User: What are we starting from?

Reply: The target is a bacterial DUF721 domain-containing protein, and the binder is a 63-residue minibinder.

User: These are the sequences. How do they fit together?

Target: MQPLRQGDILKRLRHAGIAGPVQASLVLDAFRLYVRSEFPEVTADECEPLFVRGTVLVVRSTNPALMQRLRDQEADITDYINRACGGQVERLQFRAN

Starting binder: SSEIERRKIIFEKRMQRLKNVAKSSILSPKNKKKLMKIIRELIRDFRAEMEELEREEEEEENQ

Predicted structure:
């Protein structure tokens, strides 16, 4: 009997054929949680993760100061996301819309 | 024990993240059903694991 780990969860999702969309959604949710915790004054309108393409998390933001702070924390953000949900996010990419 | 409680907290966080995905509109209805089935199976398996650990701790304490 072994403890359930995030890797075990991902294996079950793969066997059911839904790992891709579920993993993408988990990555977006982990990013939202990071921002809510580290930037509690930021609203969803100012910063919203859009999708993952390969190893790149694409984020919508209309706040230039926030974007620069997120770029400065990129390594911390990607580490948090990957530890939280077992993903392989390596970069953030920003766009206005 | 505090170890078992820590494992429960971690597992509950992981399950809540999956439940949030299941509530989203990103997944098709079919994939939401598959995800909810996996969540129920994970909860069942985790409960069985925790009950076994609690039983083992009780036996060790009584020896």
């Amino acid at each position: 009997m072994q403890p359930l780990r995030q890797g075990d969860i991902l294996k079950r999702l793969r066997h059911a054929g839904i790992a891709g969309p579920v993993q993408a959604s988990l990555v977006l949710d982990a990013f939202r949680l990071y921002v809510r915790s580290e930037f509690p004054e930021v609203t969803a309108d100012e910063c919203e993760p859009l999708f993952v393409r390969g190893t790149v998390l694409v984020v919508r933001s209309t706040n230039p100061a926030l974007m620069q702070r997120l770029r400065d924390q990129e390594a911390d953000i990607t580490d948090y996301i990957n530890r939280a949900c077992g993903g392989q996010v390596e970069r953030l990419q920003f766009r206005a819309n | 024990s505090s170890e078992i409680e820590r494992r429960k907290i971690i597992f509950e966080k992981r399950m809540q993240r999956l439940k949030n995905v299941a509530k989203s509109s990103i997944l098709s209805p079919k994939n939401k059903k598959k995800l909810m089935k996996i969540i129920r199976e994970l909860i069942r398996d985790f409960r069985a694991e925790m009950e076994e650990l609690e039983r083992e701790e009780e036996e060790e304490e009584n020896q």

Reply: The binder lays two helices and their connecting loop against a mostly helical surface. From its first helix, Arg14 rests on target Gln6 and Ile9, Arg17 hydrogen-bonds to the backbone of target Ala84, and Val21 meets target Val22, Ser25 and Leu26. Its loop residue Leu27 covers target Pro21 and Val22. From its second helix, Leu35 touches target Val22, Leu42 lies against target Leu4, Ile9 and Arg12, and Asp45 forms a salt bridge with that arginine.

All structures and binding effects here come from computation, not measurement. Each mutant is built on, and compared with, the best binder so far, the incumbent.

User: How do Arg14Ile, Asn20Phe, Leu27Phe and Glu52Phe together affect the thermodynamic favourability of binding?

Reply: It is predicted to drop sharply, and the mutant cannot be placed reliably. Binder Arg14 and Leu27 both sit in the interface, whereas Asn20 only grazes target Asp29 and Glu52 has no lasting partner. Changing the first two seems the likelier cause, but no substitution is isolated. The starting design stays.

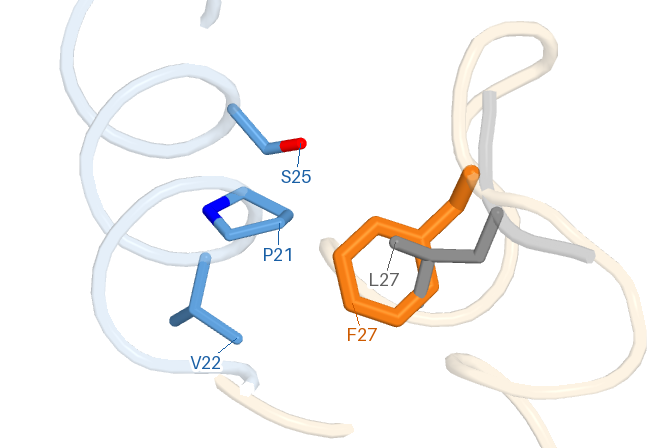
Leu27Phe beside target Pro21, Val22 and Ser25, with the old side chain gray, the new one orange and target residues blue. Each close-up shows one of several predicted models, with close polar atoms joined by dashes; the text follows the consensus of the predictions, so the two can differ.

User: After Asn31Gln, does the binder bind more or less avidly?

Reply: More avidly, the prediction suggests. Both amides, in the binder's second helix, rest against target Ile18. Glutamine's extra methylene may fit that hydrophobic neighbour better, but the contacts don't explain the gain: binder Leu42 even loses target Leu4, and binder Glu49 loses target Met1. This mutant becomes the incumbent.

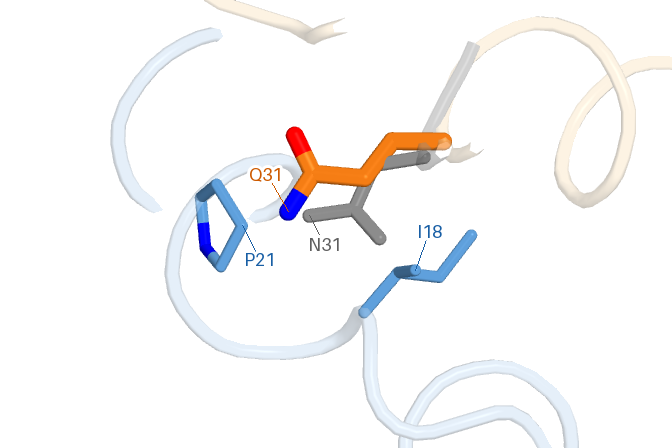
Asn31Gln with target Ile18 and Pro21.

User: Does the Arg14Gln, Val21Leu mutant hold onto the target as well?

Reply: No, its predicted hold is far weaker, with no dependable binding arrangement. In the incumbent, Arg14 hydrogen-bonds to target Gln6 and lies along Ile9, which a shorter glutamine may struggle to do. Leucine also adds bulk where Val21 already meets target Val22, Ser25 and Leu26. Either could be responsible, and neither is kept.

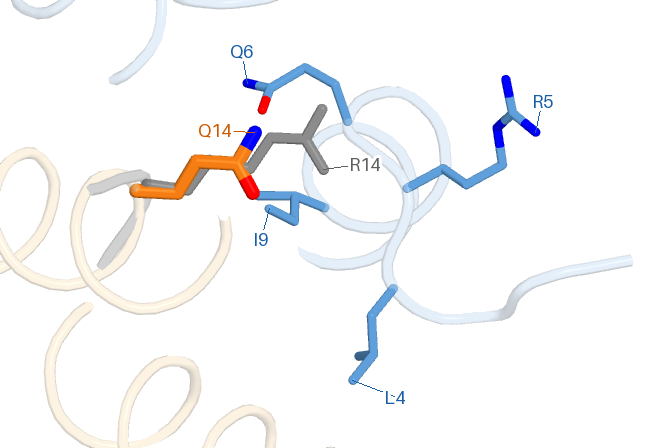
Arg14Gln, laid onto the earlier design's pose, with target Leu4, Arg5, Gln6 and Ile9.

User: Is Leu35Arg with Leu42Val neutral for binding?

Reply: No, it is computed to be very detrimental, and no trustworthy complex emerges. Binder Leu35 lies against target Ile18 and Val22, a greasy patch that offers a charge little compensation. At binder position 42, valine may fall short of target Ile9 and Arg12. Both are plausible causes, and the incumbent stands.

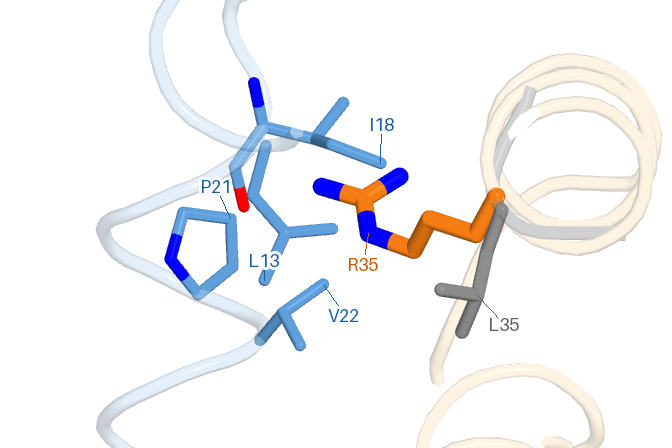
Leu35Arg, laid onto the earlier design's pose, with target Leu13, Ile18, Pro21 and Val22.

User: What does Glu41Gln do to the favourability of binding?

Reply: It is essentially unaffected in the prediction. Either side chain only brushes target Arg12, so the negative charge here apparently contributes little. The incumbent keeps Glu41.

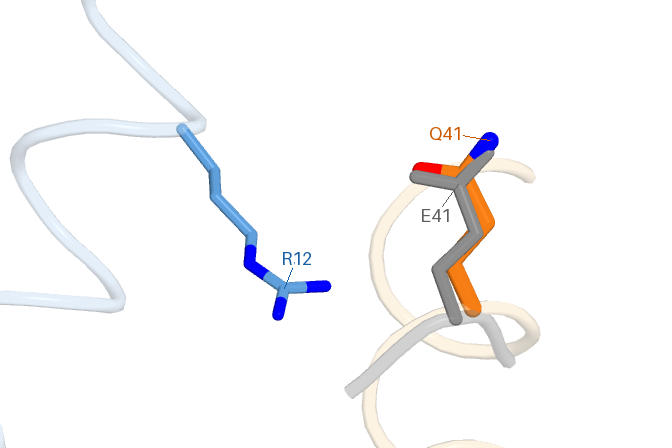
Glu41Gln beside target Arg12.

User: With Leu18Phe and Leu27Phe, is binding more or less avid?

Reply: Much less avid, according to the model. Binder Phe18 presses on target Ile9, Val22 and Leu26, which leucine only skims, and Phe27 adds target Ser25 to Pro21 and Val22. Binder Arg17 gains target Leu26, while binder Ile26 loses target Ser25. The rings may distort the fit, though the contacts alone don't explain so large a loss. Both leucines stay.

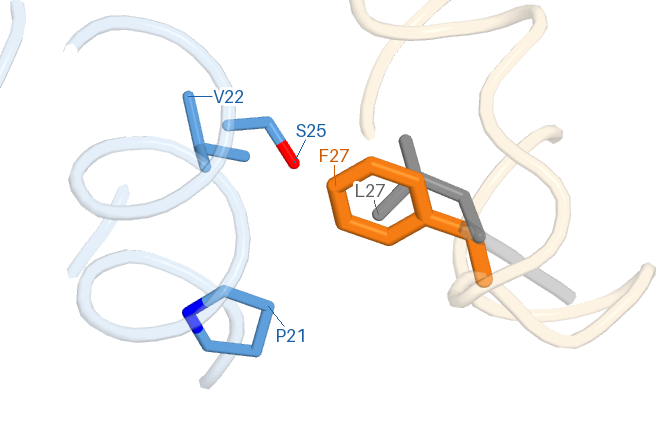
Leu27Phe with target Pro21, Val22 and Ser25.

User: Does a mutant with Val21Tyr, Ile26Tyr, Leu42Asp and Asp45Tyr hold on as well?

Reply: No, it is expected to hold far less well, and its position is uncertain. Large rings replace binder Val21 and Ile26, both next to target Ser25. Asp42 puts a charge where leucine meets target Ile9, and Tyr45 cannot form the salt bridge to target Arg12. The blame can't be divided, and nothing carries forward.

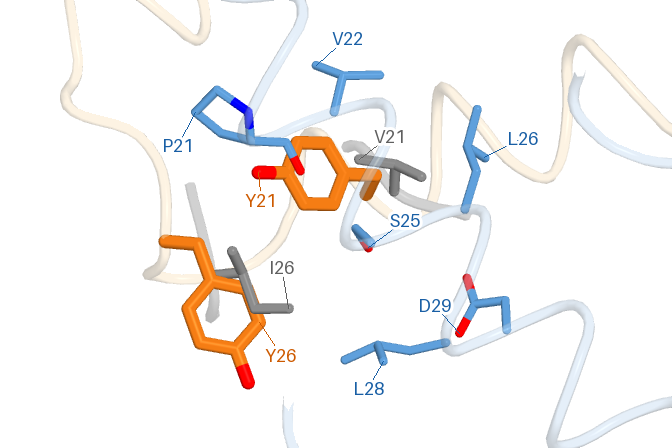
Val21Tyr and Ile26Tyr with target Pro21, Val22, Ser25, Leu26, Leu28 and Asp29.

User: Are Leu42Met and Phe46Asp neutral together?

Reply: Yes, about neutral in the prediction. Methionine, also hydrophobic, keeps the leucine's contacts with target Ile9 and Arg12. Binder Phe46 only grazes target Leu4, so little seems lost when aspartate gives that up. The incumbent is unchanged.

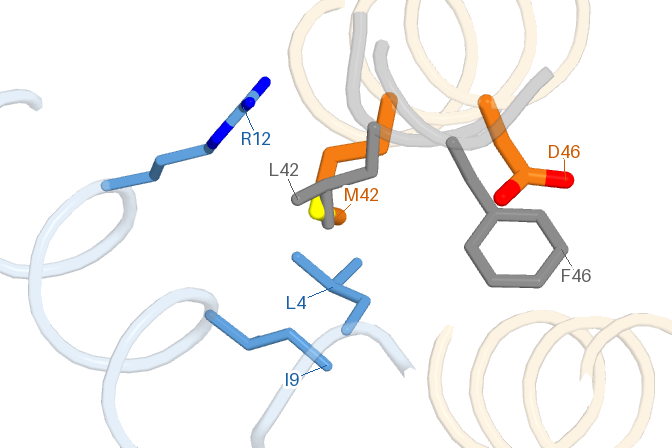
Leu42Met and Phe46Asp with target Leu4, Ile9 and Arg12.

User: How does favourability respond to Val21Ala and Ile26Leu?

Reply: It goes up, as computed. Binder Ala21 gives up target Val22 but keeps Ser25 and Leu26. In the binder's loop, the new leucine trades target Ser25 for Ala24 and Leu28, and binder Asn20 gains a hydrogen bond to target Asp29. A smaller residue at 21 may let the loop settle against this hydrophobic surface, though neither substitution is tested alone. Both enter the incumbent.

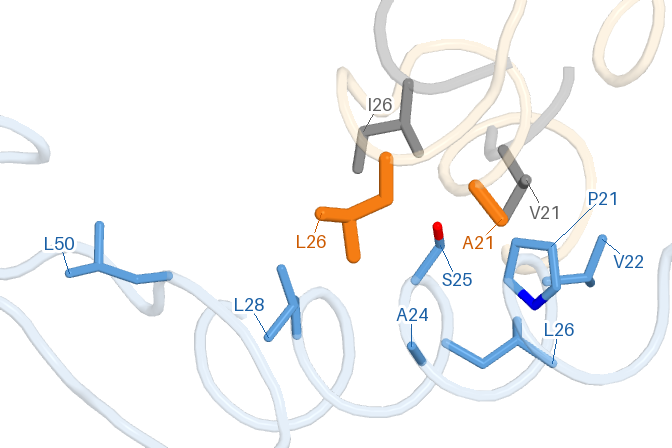
Val21Ala and Ile26Leu with target Pro21, Val22, Ala24, Ser25, Leu26, Leu28 and Leu50.

User: After Arg14Trp, Arg17Lys, Ile38Val and Glu41Ser, is binding more or less avid?

Reply: More avid, the model indicates. Binder Arg14, by now hydrogen-bonded to the backbone of target Leu4 and touching Ile9, gives way to a broad ring spanning target Gln6, Ile9 and Cys85. Lys17 preserves the hydrogen bond to target Ala84's backbone. Val38 loosens contact with target Arg12 and Leu13, while Ser41 gains a hydrogen bond to that arginine.

Elsewhere, binder Leu26 gains target Ser25 and binder Leu35 gains target Ile18, while binder Asn20 loses target Asp29 and binder Ala21 slips from target Leu26. The tryptophan is an appealing explanation, but the credit belongs to the set, which is carried forward.

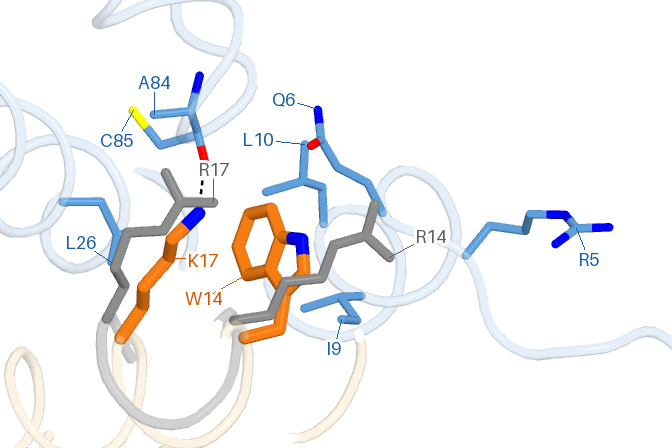
Arg14Trp and Arg17Lys with target Arg5, Gln6, Ile9, Leu10, Leu26, Ala84 and Cys85.

User: With Leu18Arg, Leu26Ile, Asp45Ser and Phe46Asp, does the binder hold on as well?

Reply: No, its modelled hold is much weaker. Binder Arg18 brings a charge near target Ile9 and Leu26, Ser45 reduces the salt bridge with target Arg12 to a hydrogen bond, and Asp46 loosens contact with target Leu4. Binder Ile26 keeps the leucine's partners. Trp14 shifts from target Cys85 to Arg5, and binder Met15 and Gln31 pick up target Ile9 and Pro21 respectively. Since Phe46Asp was tolerated in an earlier mutant, positions 18 and 45 are the likelier culprits. The incumbent stays.

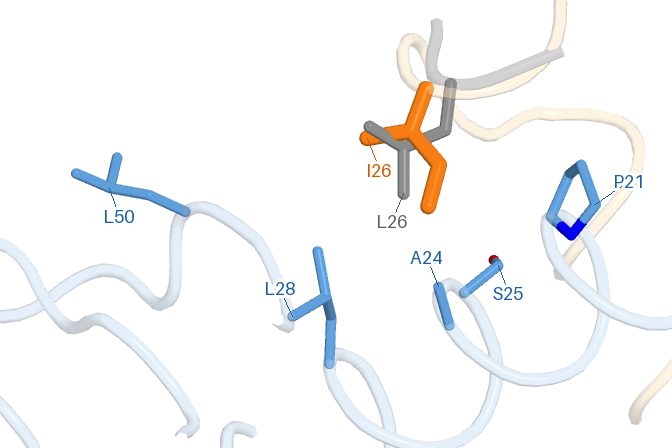
Leu26Ile with target Pro21, Ala24, Ser25, Leu28 and Leu50.

User: Is Lys13Gly a neutral change?

Reply: Yes, it is predicted to be roughly neutral. Neither residue engages the target from this spot in the binder's first helix. Glycine generally destabilises helices, but no clear cost shows here. Lys13 is retained.

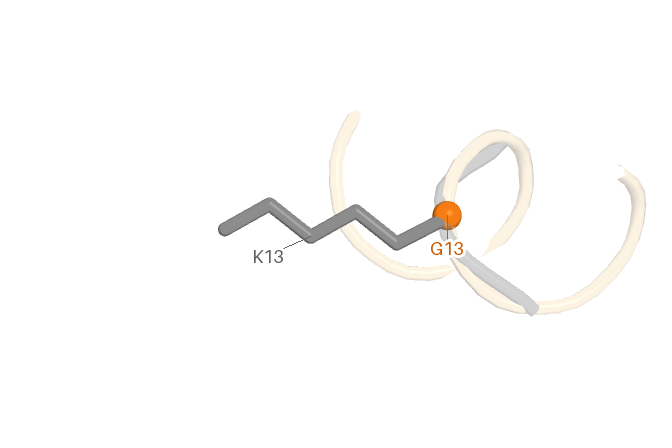
Lys13Gly, with no target residue close enough to draw.

User: How do Lys17Tyr, Ala21Leu, Leu26Ala and Glu49Asp affect favourability?

Reply: It falls steeply in the prediction. Binder Tyr17 abandons target Ala84 for hydrogen bonds with target Ser25, Leu26 and Asp29. Leu21 presses on target Val22 and Ser25, and Asp49 forms a salt bridge with target Arg5. However, binder Ala26 loses target Ala24, Ser25 and Leu28, Trp14 loses target Cys85, and binder Leu27 and Leu35 both lose target Val22. The new polar bonds apparently fail to repay the lost hydrophobic contact. None of these is kept.

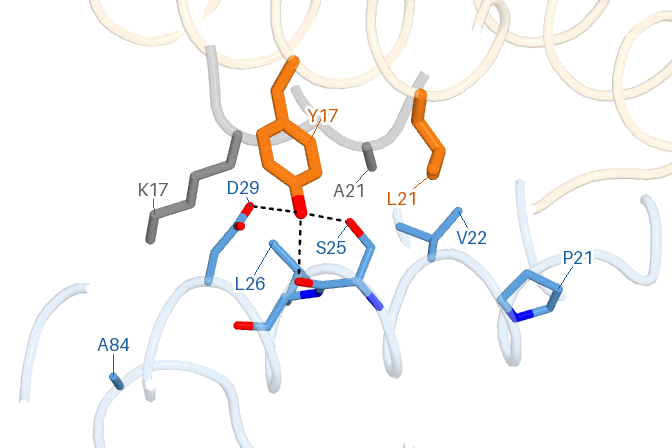
Lys17Tyr and Ala21Leu with target Pro21, Val22, Ser25, Leu26, Asp29 and Ala84.

User: After Ala21Tyr alone, is binding more or less avid?

Reply: Far less avid, by prediction, with no reliable placement on the target. The binder's alanine lightly touches target Val22, Ser25 and Leu26, and there is probably no room for a ring. That fits the poor showing of every mutant with leucine or tyrosine here. Ala21 stays.

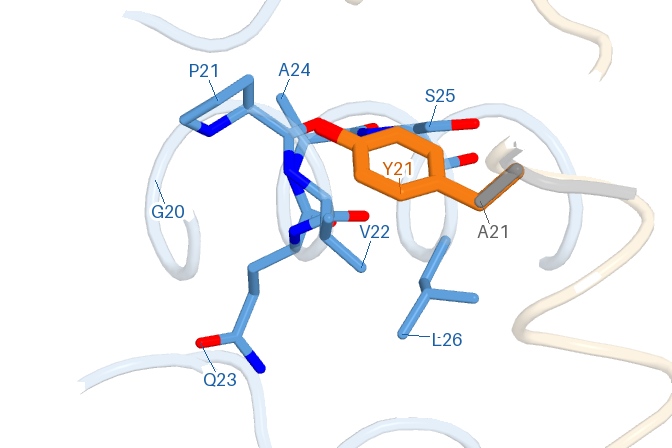
Ala21Tyr, laid onto the earlier design's pose, with target Gly20 through Leu26.

User: Does the Lys19Arg, Glu54Lys mutant hold on as well?

Reply: Yes, about as well in the model. Neither binder position has a lasting target contact before or after, which probably explains why even a charge reversal passes unnoticed. The incumbent remains.

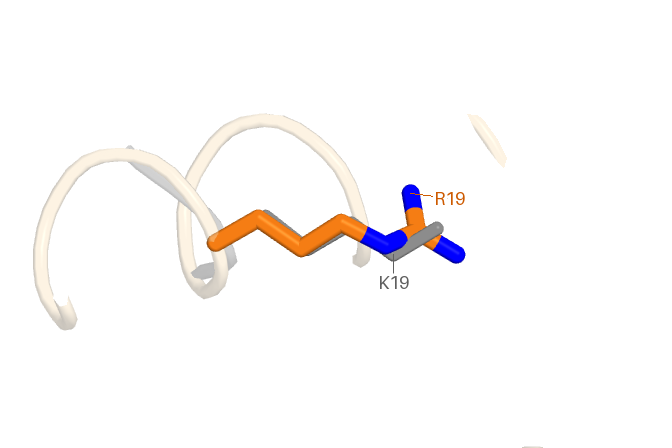
Lys19Arg, with no target residue close enough to draw.

User: Is Arg6Ser neutral?

Reply: Yes, it is computed to be about neutral. Near the start of the binder's first helix, neither side chain holds the target, so there seems little to lose. It is not adopted.

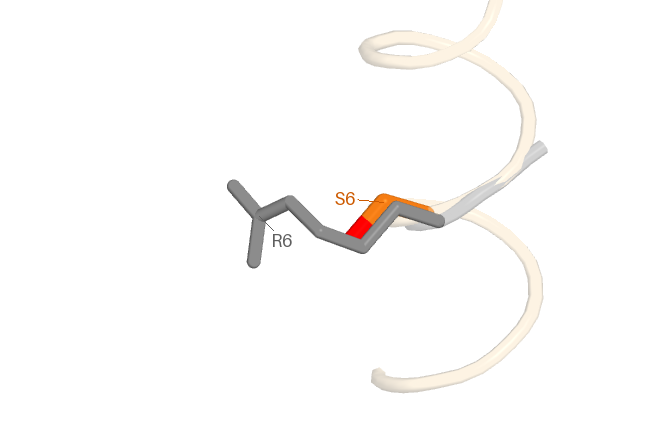
Arg6Ser, with no target residue close enough to draw.

User: Which design is best overall?

Reply: The one carrying Arg14Trp, Arg17Lys, Val21Ala, Ile26Leu, Asn31Gln, Ile38Val and Glu41Ser. It is predicted to bind far better than the start, with a confidently modelled interface.

Final binder: SSEIERRKIIFEKWMQKLKNAAKSSLLSPKQKKKLMKVIRSLIRDFRAEMEELEREEEEEENQ

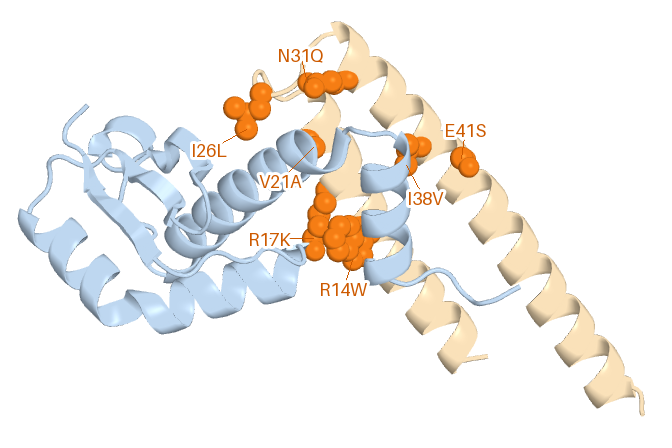
The final complex, with the target pale blue, the binder pale orange and side chains that differ from the start as orange spheres.

User: So what does this target want from a binder?

Reply: The predictions favour well-fitted hydrophobic contact with a few polar anchors. On the binder, that means Trp14 across target Gln6, Ile9 and Cys85, a small residue at 21, and leucines at 26, 27 and 35 covering the surface from target Ile18 to Leu28. Position 42 suits leucine or, apparently, methionine against target Ile9 and Arg12. Gln31 rests on target Ile18 and is the only gain traced to a single substitution. The anchors are Lys17 to target Ala84's backbone, and Ser41 and Asp45 to target Arg12.

The predictions argue against bulk at binder position 21. Less certainly, because these came in combinations, they disfavour phenylalanine at 18 and 27, charges at 18, 35 and 42, shrinking the binder's Leu26, and giving up the Asp45 salt bridge. Binder positions 6, 13, 19 and 54, which lack steady target contact, tolerate the changes tried but offer no predicted gain.